Engineer: The target is Activator of Hsp90 ATPase homologue 1/2-like C-terminal domain-containing protein, from a Gammaproteobacteria bacterium.

Target sequence: MTTGNERDGWASFSGTGASQRRVELKRTINAPIRRVWDALTVEMPNWAGTLIEPHEGGRAAQGDADECGEGPVQDGTIKVLQPPYIFEFTWNDSLPDEGLVRYDLTELDEAHTLLTLVQYVPESQVEWAAPGLHQVVERFAIYVETGSVDSIREGRFMELHGIYRAQGLI

Starting minibinder sequence: MDIREEAIEFLKRLLEDNGFPKAAEEVEDALESGKKSFSDILKIVKPANLPFPTWGVIDLVRQIVRR

The two are predicted to dock like this:
Amino acid sequence: MTTGNERDGWASFSGTGASQRRVELKRTINAPIRRVWDALTVEMPNWAGTLIEPHEGGRAAQGDADECGEGPVQDGTIKVLQPPYIFEFTWNDSLPDEGLVRYDLTELDEAHTLLTLVQYVPESQVEWAAPGLHQVVERFAIYVETGSVDSIREGRFMELHGIYRAQGLI
Amino acid sequence: MDIREEAIEFLKRLLEDNGFPKAAEEVEDALESGKKSFSDILKIVKPANLPFPTWGVIDLVRQIVRR
Repeated sequence: MTTGNERDGWASFSGTGASQRRVELKRTINAPIRRVWDALTVEMPNWAGTLIEPHEGGRAAQGDADECGEGPVQDGTIKVLQPPYIFEFTWNDSLPDEGLVRYDLTELDEAHTLLTLVQYVPESQVEWAAPGLHQVVERFAIYVETGSVDSIREGRFMELHGIYRAQGLI
Repeated sequence: MDIREEAIEFLKRLLEDNGFPKAAEEVEDALESGKKSFSDILKIVKPANLPFPTWGVIDLVRQIVRR
């Protein structure tokens, strides 16, 4: 019997590991799909610190102008925005083929939404992408379900990395 | 090792493993100077094109530089 390696809220992997691995995380969010969509897009600054312009071709930016007036530390372009189902963007416009991030929302029922997050990364980045995607979706779920991220403590990324390694997932 | 030192080593390893040993060196040098802000350190790591969403890396840099 194949063990269930697709656990709710945990990263899973596919692909060979030749040039890229597909890292996927699925998590059930205890909220209606329209609420999850708004939280994911318009409200992303509240839980991820990312600013977005909610239209195709809009900007997604992290770390707005700093004290020296320099532009965002990290930015990208929204490639697909199909409410309430698909939100896809690049992570770094200088390297548009890398760091492509895609969220898919599936309505499970009136109060539950399945969020699927996918990123394609080189094999060397899998070790970091898996706990990273886990932390992001965990942070998102907490925000949607409680209204804030204030309860999240520092060091979660390092903690998750350790957990993934201990379980042999990376 | 304290939590901050552990986080610094973690960030360095992350950068090195992903093909950015020069960025790892720059981060270490900047932190030893004691004058780099959160924004300054994050700009060193931005070219690394690390997995997005990068909240984990941002969280790690905040943990390290403490404002």

Analyst: All structures and outcomes here are computed predictions, untested by experiment.

Engineer: What does p.Phe10Val + p.Asn49Phe do to the binder?

Analyst: It is predicted to be tolerated, with no clear change, so the parent sequence stays. In helix 1, binder Val10 keeps target Trp128 and Met158 but loses Phe157 and His161, which the larger ring reaches. In the loop, binder Phe49 gains target Val73. Loss and gain may offset each other.

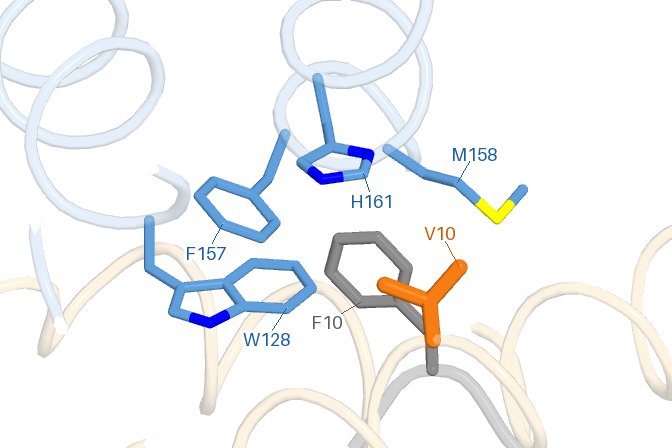
Close-up of p.Phe10Val, with the old side chain gray, the new one orange, and target Trp128, Phe157, Met158 and His161 blue. Dashes in these pictures mark polar contacts in a single prediction; some don't hold up in repeat predictions, and the text doesn't count them.

Engineer: And p.Ser39Gln + p.Lys43Arg + p.Asn49Thr + p.Asp59Glu?

Analyst: This candidate is predicted to be damaging. Binder Arg43 and Glu59 form salt bridges with target Asp66 and Arg139, respectively, but the binder shifts, losing its bridge to target Glu70 and its hydrogen bond to the Pro72 backbone. The new charge pairs apparently fail to compensate.

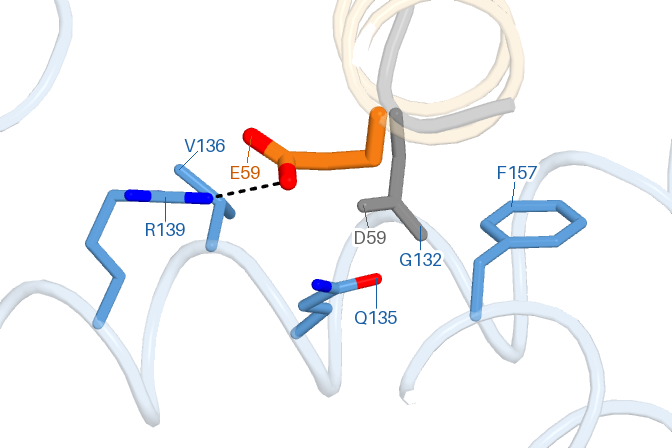
Edit p.Asp59Glu near target Gln135 and Arg139, with the old binder laid onto the new pose.

Engineer: What about p.Lys43Arg + p.Lys46Arg + p.Pro53Tyr + p.Trp55Ile?

Analyst: That is predicted to be advantageous and becomes the parent sequence. Where binder Pro53 touches target Val136, tyrosine reaches from the loop to Trp128, Ala129, Gly132 and Phe157. Binder Ile55 retains target Ala48 and Arg139 with less bulk, while neither new arginine adds a steady contact. Covering the aromatic patch with a ring plausibly helps, though no edit is isolated.

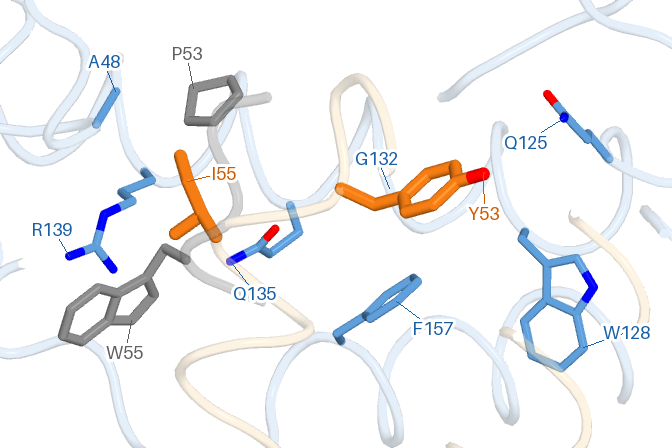
Edits p.Pro53Tyr + p.Trp55Ile near target Ala48, Trp128, Arg139 and Phe157, with the old binder laid onto the new pose.

Engineer: How does p.Lys12Ala + p.Phe52Gln fare?

Analyst: The pair is predicted to be strongly advantageous, and both edits carry forward. Binder Phe52 rests against target Leu133, whereas glutamine hydrogen-bonds to Gln125 and touches Ala129. An amide may suit this partly polar site better than a ring. Binder position 12 has no steady target contact either way, but alanine could contribute by favoring the helix.

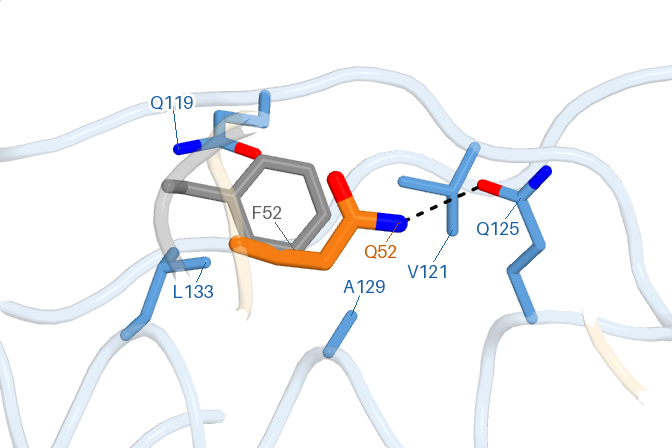
Edit p.Phe52Gln among target Gln125, Ala129 and Leu133.

Engineer: And p.Ile58Lys + p.Gln63Met?

Analyst: These edits are predicted to be advantageous, giving a new parent sequence. Both old side chains, in binder helix 4, only graze the target. Now Lys58 forms a salt bridge with target Asp64, and Met63 lies against target Glu154. Either charge pairing or added packing could account for the gain.

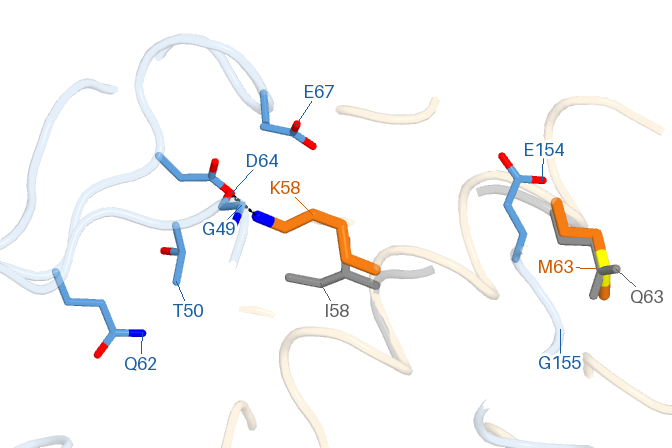
Edits p.Ile58Lys + p.Gln63Met with target Gln62, Asp64 and Glu154.

Engineer: What happens with p.Phe10Met + p.Thr54Glu?

Analyst: It is predicted to be strongly damaging. Both positions keep their partners, but binder Ile55 loses target Ala48, and binder Asp59 loses its bridge to target Arg139. Methionine may fit the aromatic patch less well than a flat ring, or a charge against target Trp91 may be costly.

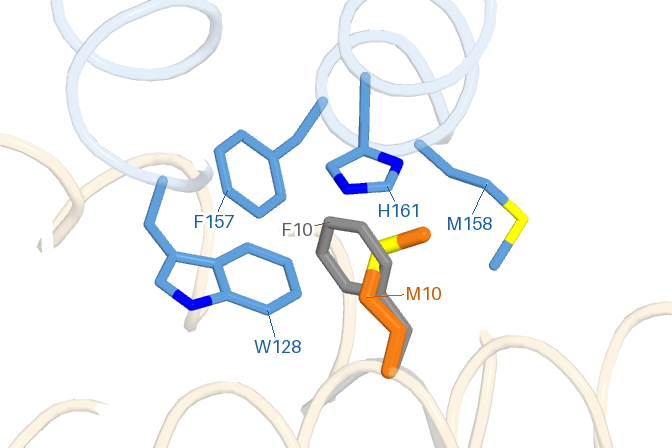
Edit p.Phe10Met against target Trp128, Phe157, Met158 and His161.

Engineer: And p.Phe10Met + p.Thr54Asp?

Analyst: This too is predicted to be strongly damaging. The shorter acid still meets target Trp91, and binder Ala7 and Ile55 lose target Met158 and Ala48, respectively. Since both candidates combine methionine with an acid, they cannot separate the two effects.

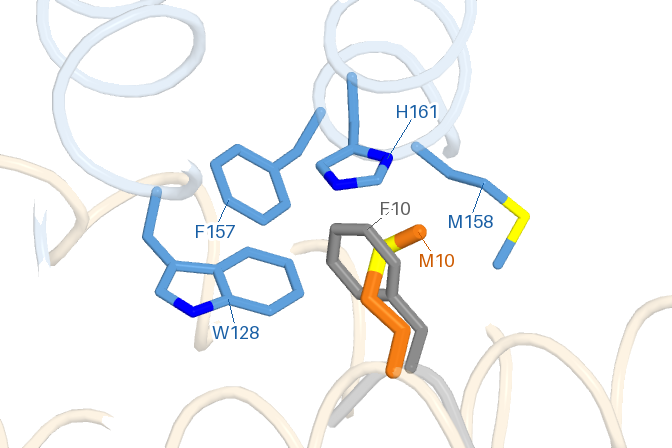
Target Trp128, Phe157, Met158 and His161 around p.Phe10Met.

Engineer: What about p.Ile3Lys + p.Leu14Asn + p.Phe38Lys + p.Arg62Tyr?

Analyst: The combination is predicted to be severely damaging. Binder Lys3 and Lys38 lose the old contacts with target Met158 and Glu67, and binder Asn14 gives up leucine's packing against target Trp128 and Phe157. Binder Tyr62 replaces a salt bridge to target Glu67 with a hydrogen bond. The binder moves, plausibly because so much hydrophobic surface is gone.

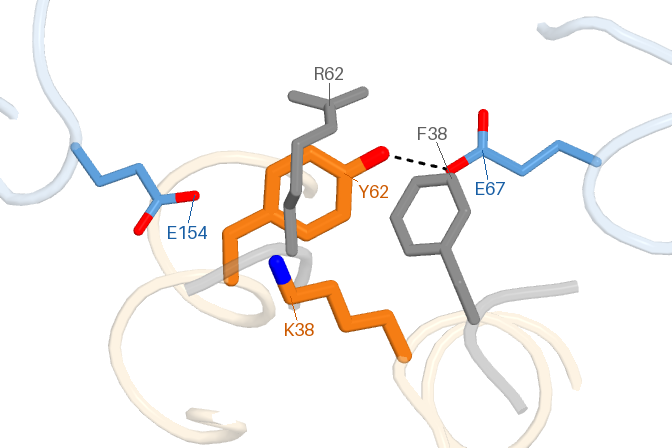
Edits p.Arg62Tyr + p.Phe38Lys beside target Glu67 and Glu154.

Engineer: How does p.Leu50Ile + p.Gln52Glu + p.Asp59Ser + p.Leu60Ile compare?

Analyst: A strongly damaging effect is predicted. Binder position 52 switches its hydrogen bond from target Gln125 to Gln119, bringing a charge beside nonpolar Leu133. Binder Ser59 cannot keep the salt bridge to target Arg139, and binder Ile60 only brushes target Met158. Any of these could outweigh binder Ile50's closer contact with target Trp91.

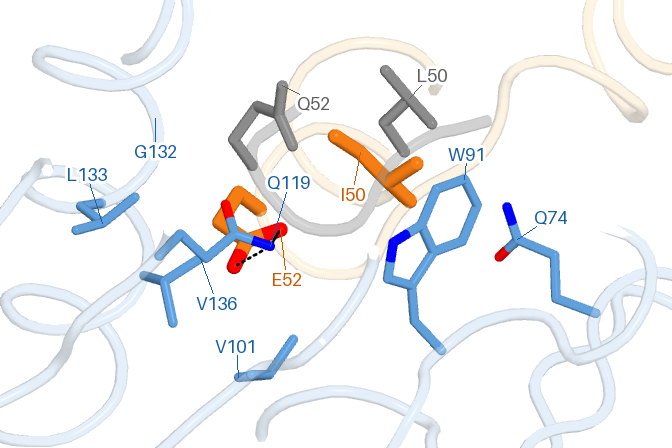
Edits p.Gln52Glu + p.Leu50Ile with target Trp91, Gln119 and Leu133.

Engineer: And p.Arg43Val + p.Leu60Val?

Analyst: That is predicted to be damaging. In the parent sequence, Arg43 on helix 3 pairs with target Glu70; short, neutral valine makes no steady contact. Binder Val60 still reaches target Met158, but neighboring binder Asp59 loses its bridge to target Arg139. Lost charge pairing is a plausible cause.

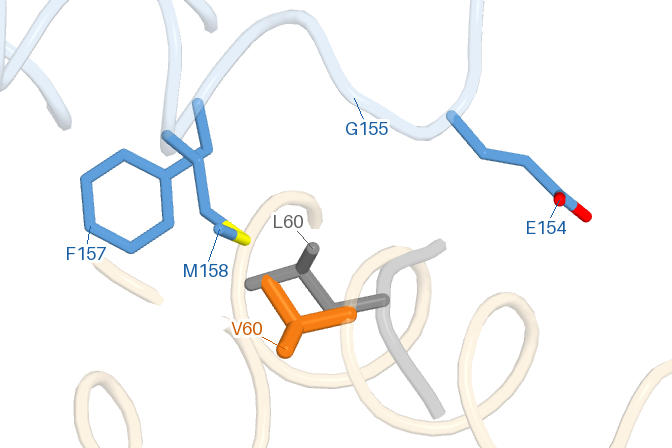
Edit p.Leu60Val near target Phe157 and Met158.

Engineer: What does p.Phe10Met + p.Pro47Ala give?

Analyst: It is predicted to be strongly damaging. Binder Met10 loses target Phe157, while binder position 47 has no steady contact before or after. Methionine recurs in poor candidates, which makes it suspect, but removing proline could alter the backbone. The earlier valine candidate also loses target Phe157 and is tolerated, so that contact alone is no explanation.

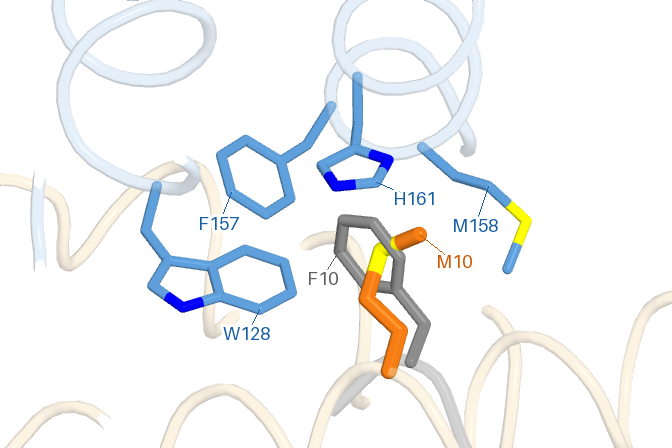
Edit p.Phe10Met beside target Trp128, Phe157, Met158 and His161.

Engineer: And p.Leu14Met + p.Asn18Glu + p.Pro51Ser + p.Lys58Glu?

Analyst: Together they are predicted to be severely damaging. Binder Pro51 nestles against target Trp91, Val101 and Gln119; serine keeps only Trp91, adding a hydrogen bond to it. Reversing the charge at binder position 58 removes the bridge to target Asp64. These seem likelier causes than the helix 1 edits, which preserve most of their partners.

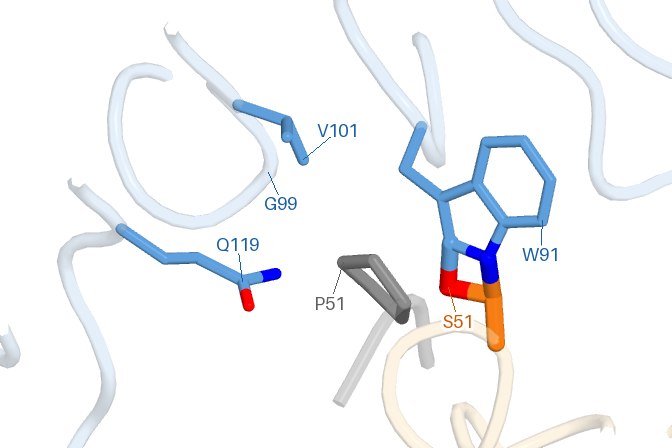
Edit p.Pro51Ser among target Trp91, Val101 and Gln119.

Engineer: What about p.Asn18Ala + p.Gly56Pro?

Analyst: This pair is predicted to be strongly damaging. Binder Asn18 lies against target Gln125 and Trp128, whereas alanine scarcely reaches Gln125. Binder Pro56 gains target Phe157, but proline lacks a backbone amide hydrogen and may distort helix 4. The binder settles into a different position.

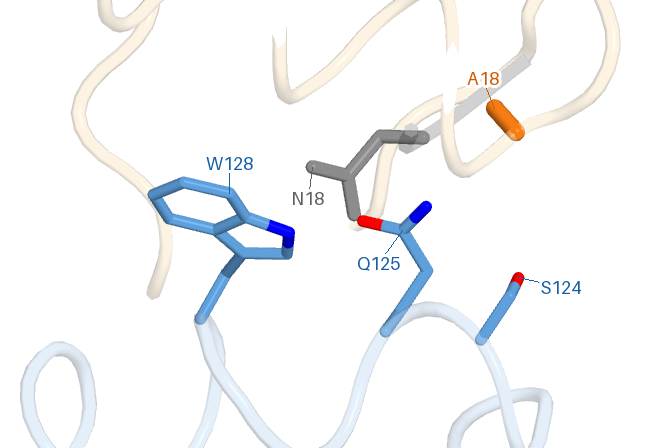
Edit p.Asn18Ala near target Ser124, Gln125 and Trp128.

Engineer: How does p.Glu6Lys + p.Asn18Asp + p.Pro51Asp + p.Asp59Thr fare?

Analyst: It is predicted to be severely damaging. No reliable binding arrangement emerges, so the new contacts are unknown. Judging from the parent sequence, binder Asp51 would put a charge against hydrophobic target Trp91 and Val101, and binder Thr59 would forfeit the bridge to target Arg139.

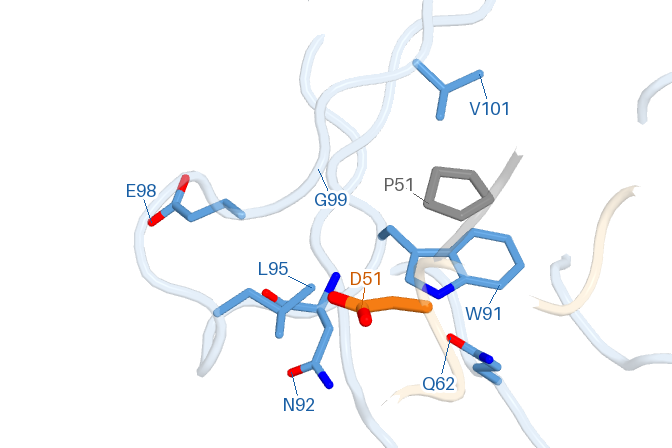
Edit p.Pro51Asp near target Trp91 and Val101, with the candidate laid onto the parent sequence's pose.

Engineer: And p.Arg13Lys + p.Gly56Pro?

Analyst: The predicted effect is strongly damaging. Binder Arg13 pairs with target Glu127 and leans on Trp128; lysine keeps the charge but neither contact, and the binder shifts. Arginine's flat end may suit that site, although binder Pro56, again touching target Phe157, could be responsible instead.

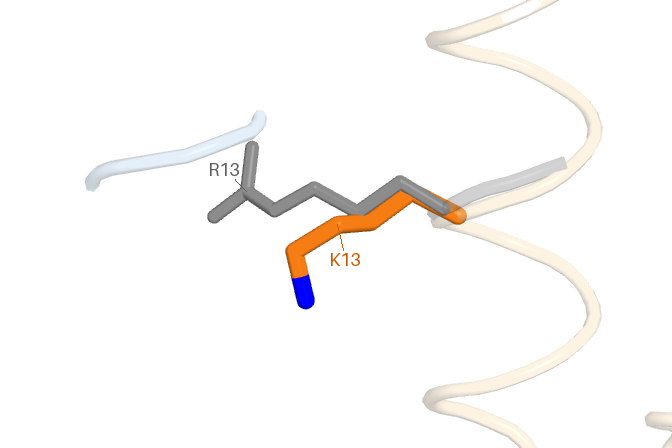
Edit p.Arg13Lys, with the old binder laid onto the new pose and no target residue close enough to draw.

Engineer: What happens with p.Arg13Glu + p.Val57Leu?

Analyst: That candidate is predicted to be strongly damaging. Binder Glu13 loses arginine's contacts and may be repelled by target Glu127. Binder Leu57 reaches target Trp128, where valine only skims Phe157, but the binder is displaced and its Leu14 loses target Phe157. Charge reversal and added bulk could both contribute.

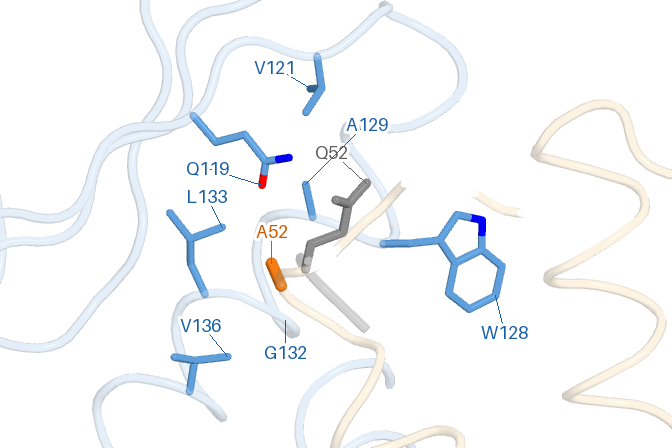
Edit p.Gln52Ala among target Ala129, Gly132 and Leu133.

Engineer: How does p.Gln52Ala + p.Leu60Tyr, which comes just before that candidate, compare with the same parent sequence?

Analyst: It is predicted to be strongly damaging. Binder Ala52 touches target Gly132 and Leu133 but cannot make glutamine's hydrogen bond to Gln125. Binder Tyr60 keeps target Met158 and adds Gly155, while binder Asp17 loses its hydrogen bonds to target Ser124 and Trp128. The missing amide or the bulkier ring may unsettle the fit.

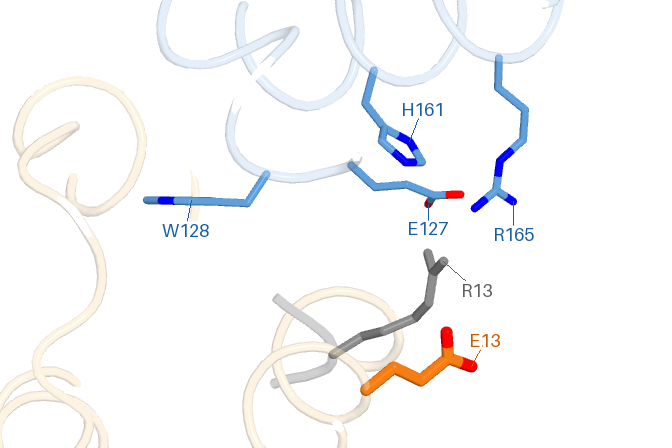
Edit p.Arg13Glu near target Glu127, Trp128 and Arg165.

Engineer: And p.Leu14Phe + p.Pro51Glu?

Analyst: These edits are predicted to be severely damaging. Binder Phe14 keeps target Trp128 but trades Phe157 for Gln125. Binder Glu51 leaves proline's site, only grazing target Val73 and Trp91, and the binder repositions. As with the serine and aspartate candidates, a polar replacement may be ill suited to that largely hydrophobic site.

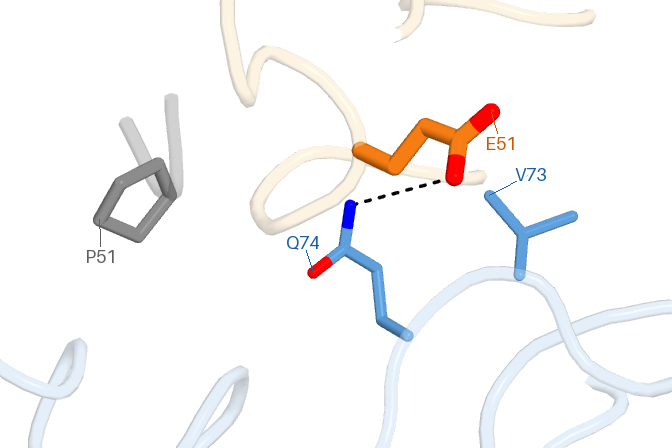
Edit p.Pro51Glu near target Val73 and Gln74, with the old binder laid onto the new pose.

Engineer: Which design is best overall?

Analyst: The one carrying p.Lys12Ala + p.Lys43Arg + p.Lys46Arg + p.Phe52Gln + p.Pro53Tyr + p.Trp55Ile + p.Ile58Lys + p.Gln63Met. Relative to the start, that set is predicted to be strongly advantageous, with a confidently modelled interface.

Final sequence: MDIREEAIEFLARLLEDNGFPKAAEEVEDALESGKKSFSDILRIVRPANLPQYTIGVKDLVRMIVRR

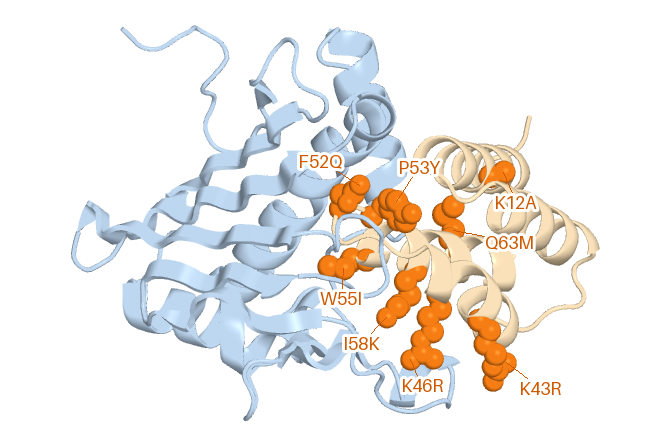
The final complex, with the target pale blue, the binder pale orange and side chains that differ from the start as orange spheres.

Engineer: What does this target want from a binder?

Analyst: The predictions favor hydrophobic cover over target Trp128, Phe157 and Met158, supplied by binder Phe10, Leu14, Tyr53 and Leu60, with binder Arg13 pairing with target Glu127 alongside. Around the binder's loop, they favor Pro51 and uncharged Thr54 against target Trp91, and a neutral amide at position 52 bonding to target Gln125.

They also favor complementary charges: binder Arg43 and Arg46 at target Glu70, binder Lys58 at target Asp64, binder Arg62 at target Glu67, and binder Asp59 at target Arg139.

They disfavor candidates with acids at binder positions 51, 52 or 54, methionine at 10, proline at 56, or reversed charges at 13 or 58. Because every edit comes with others, each single-position preference remains an inference.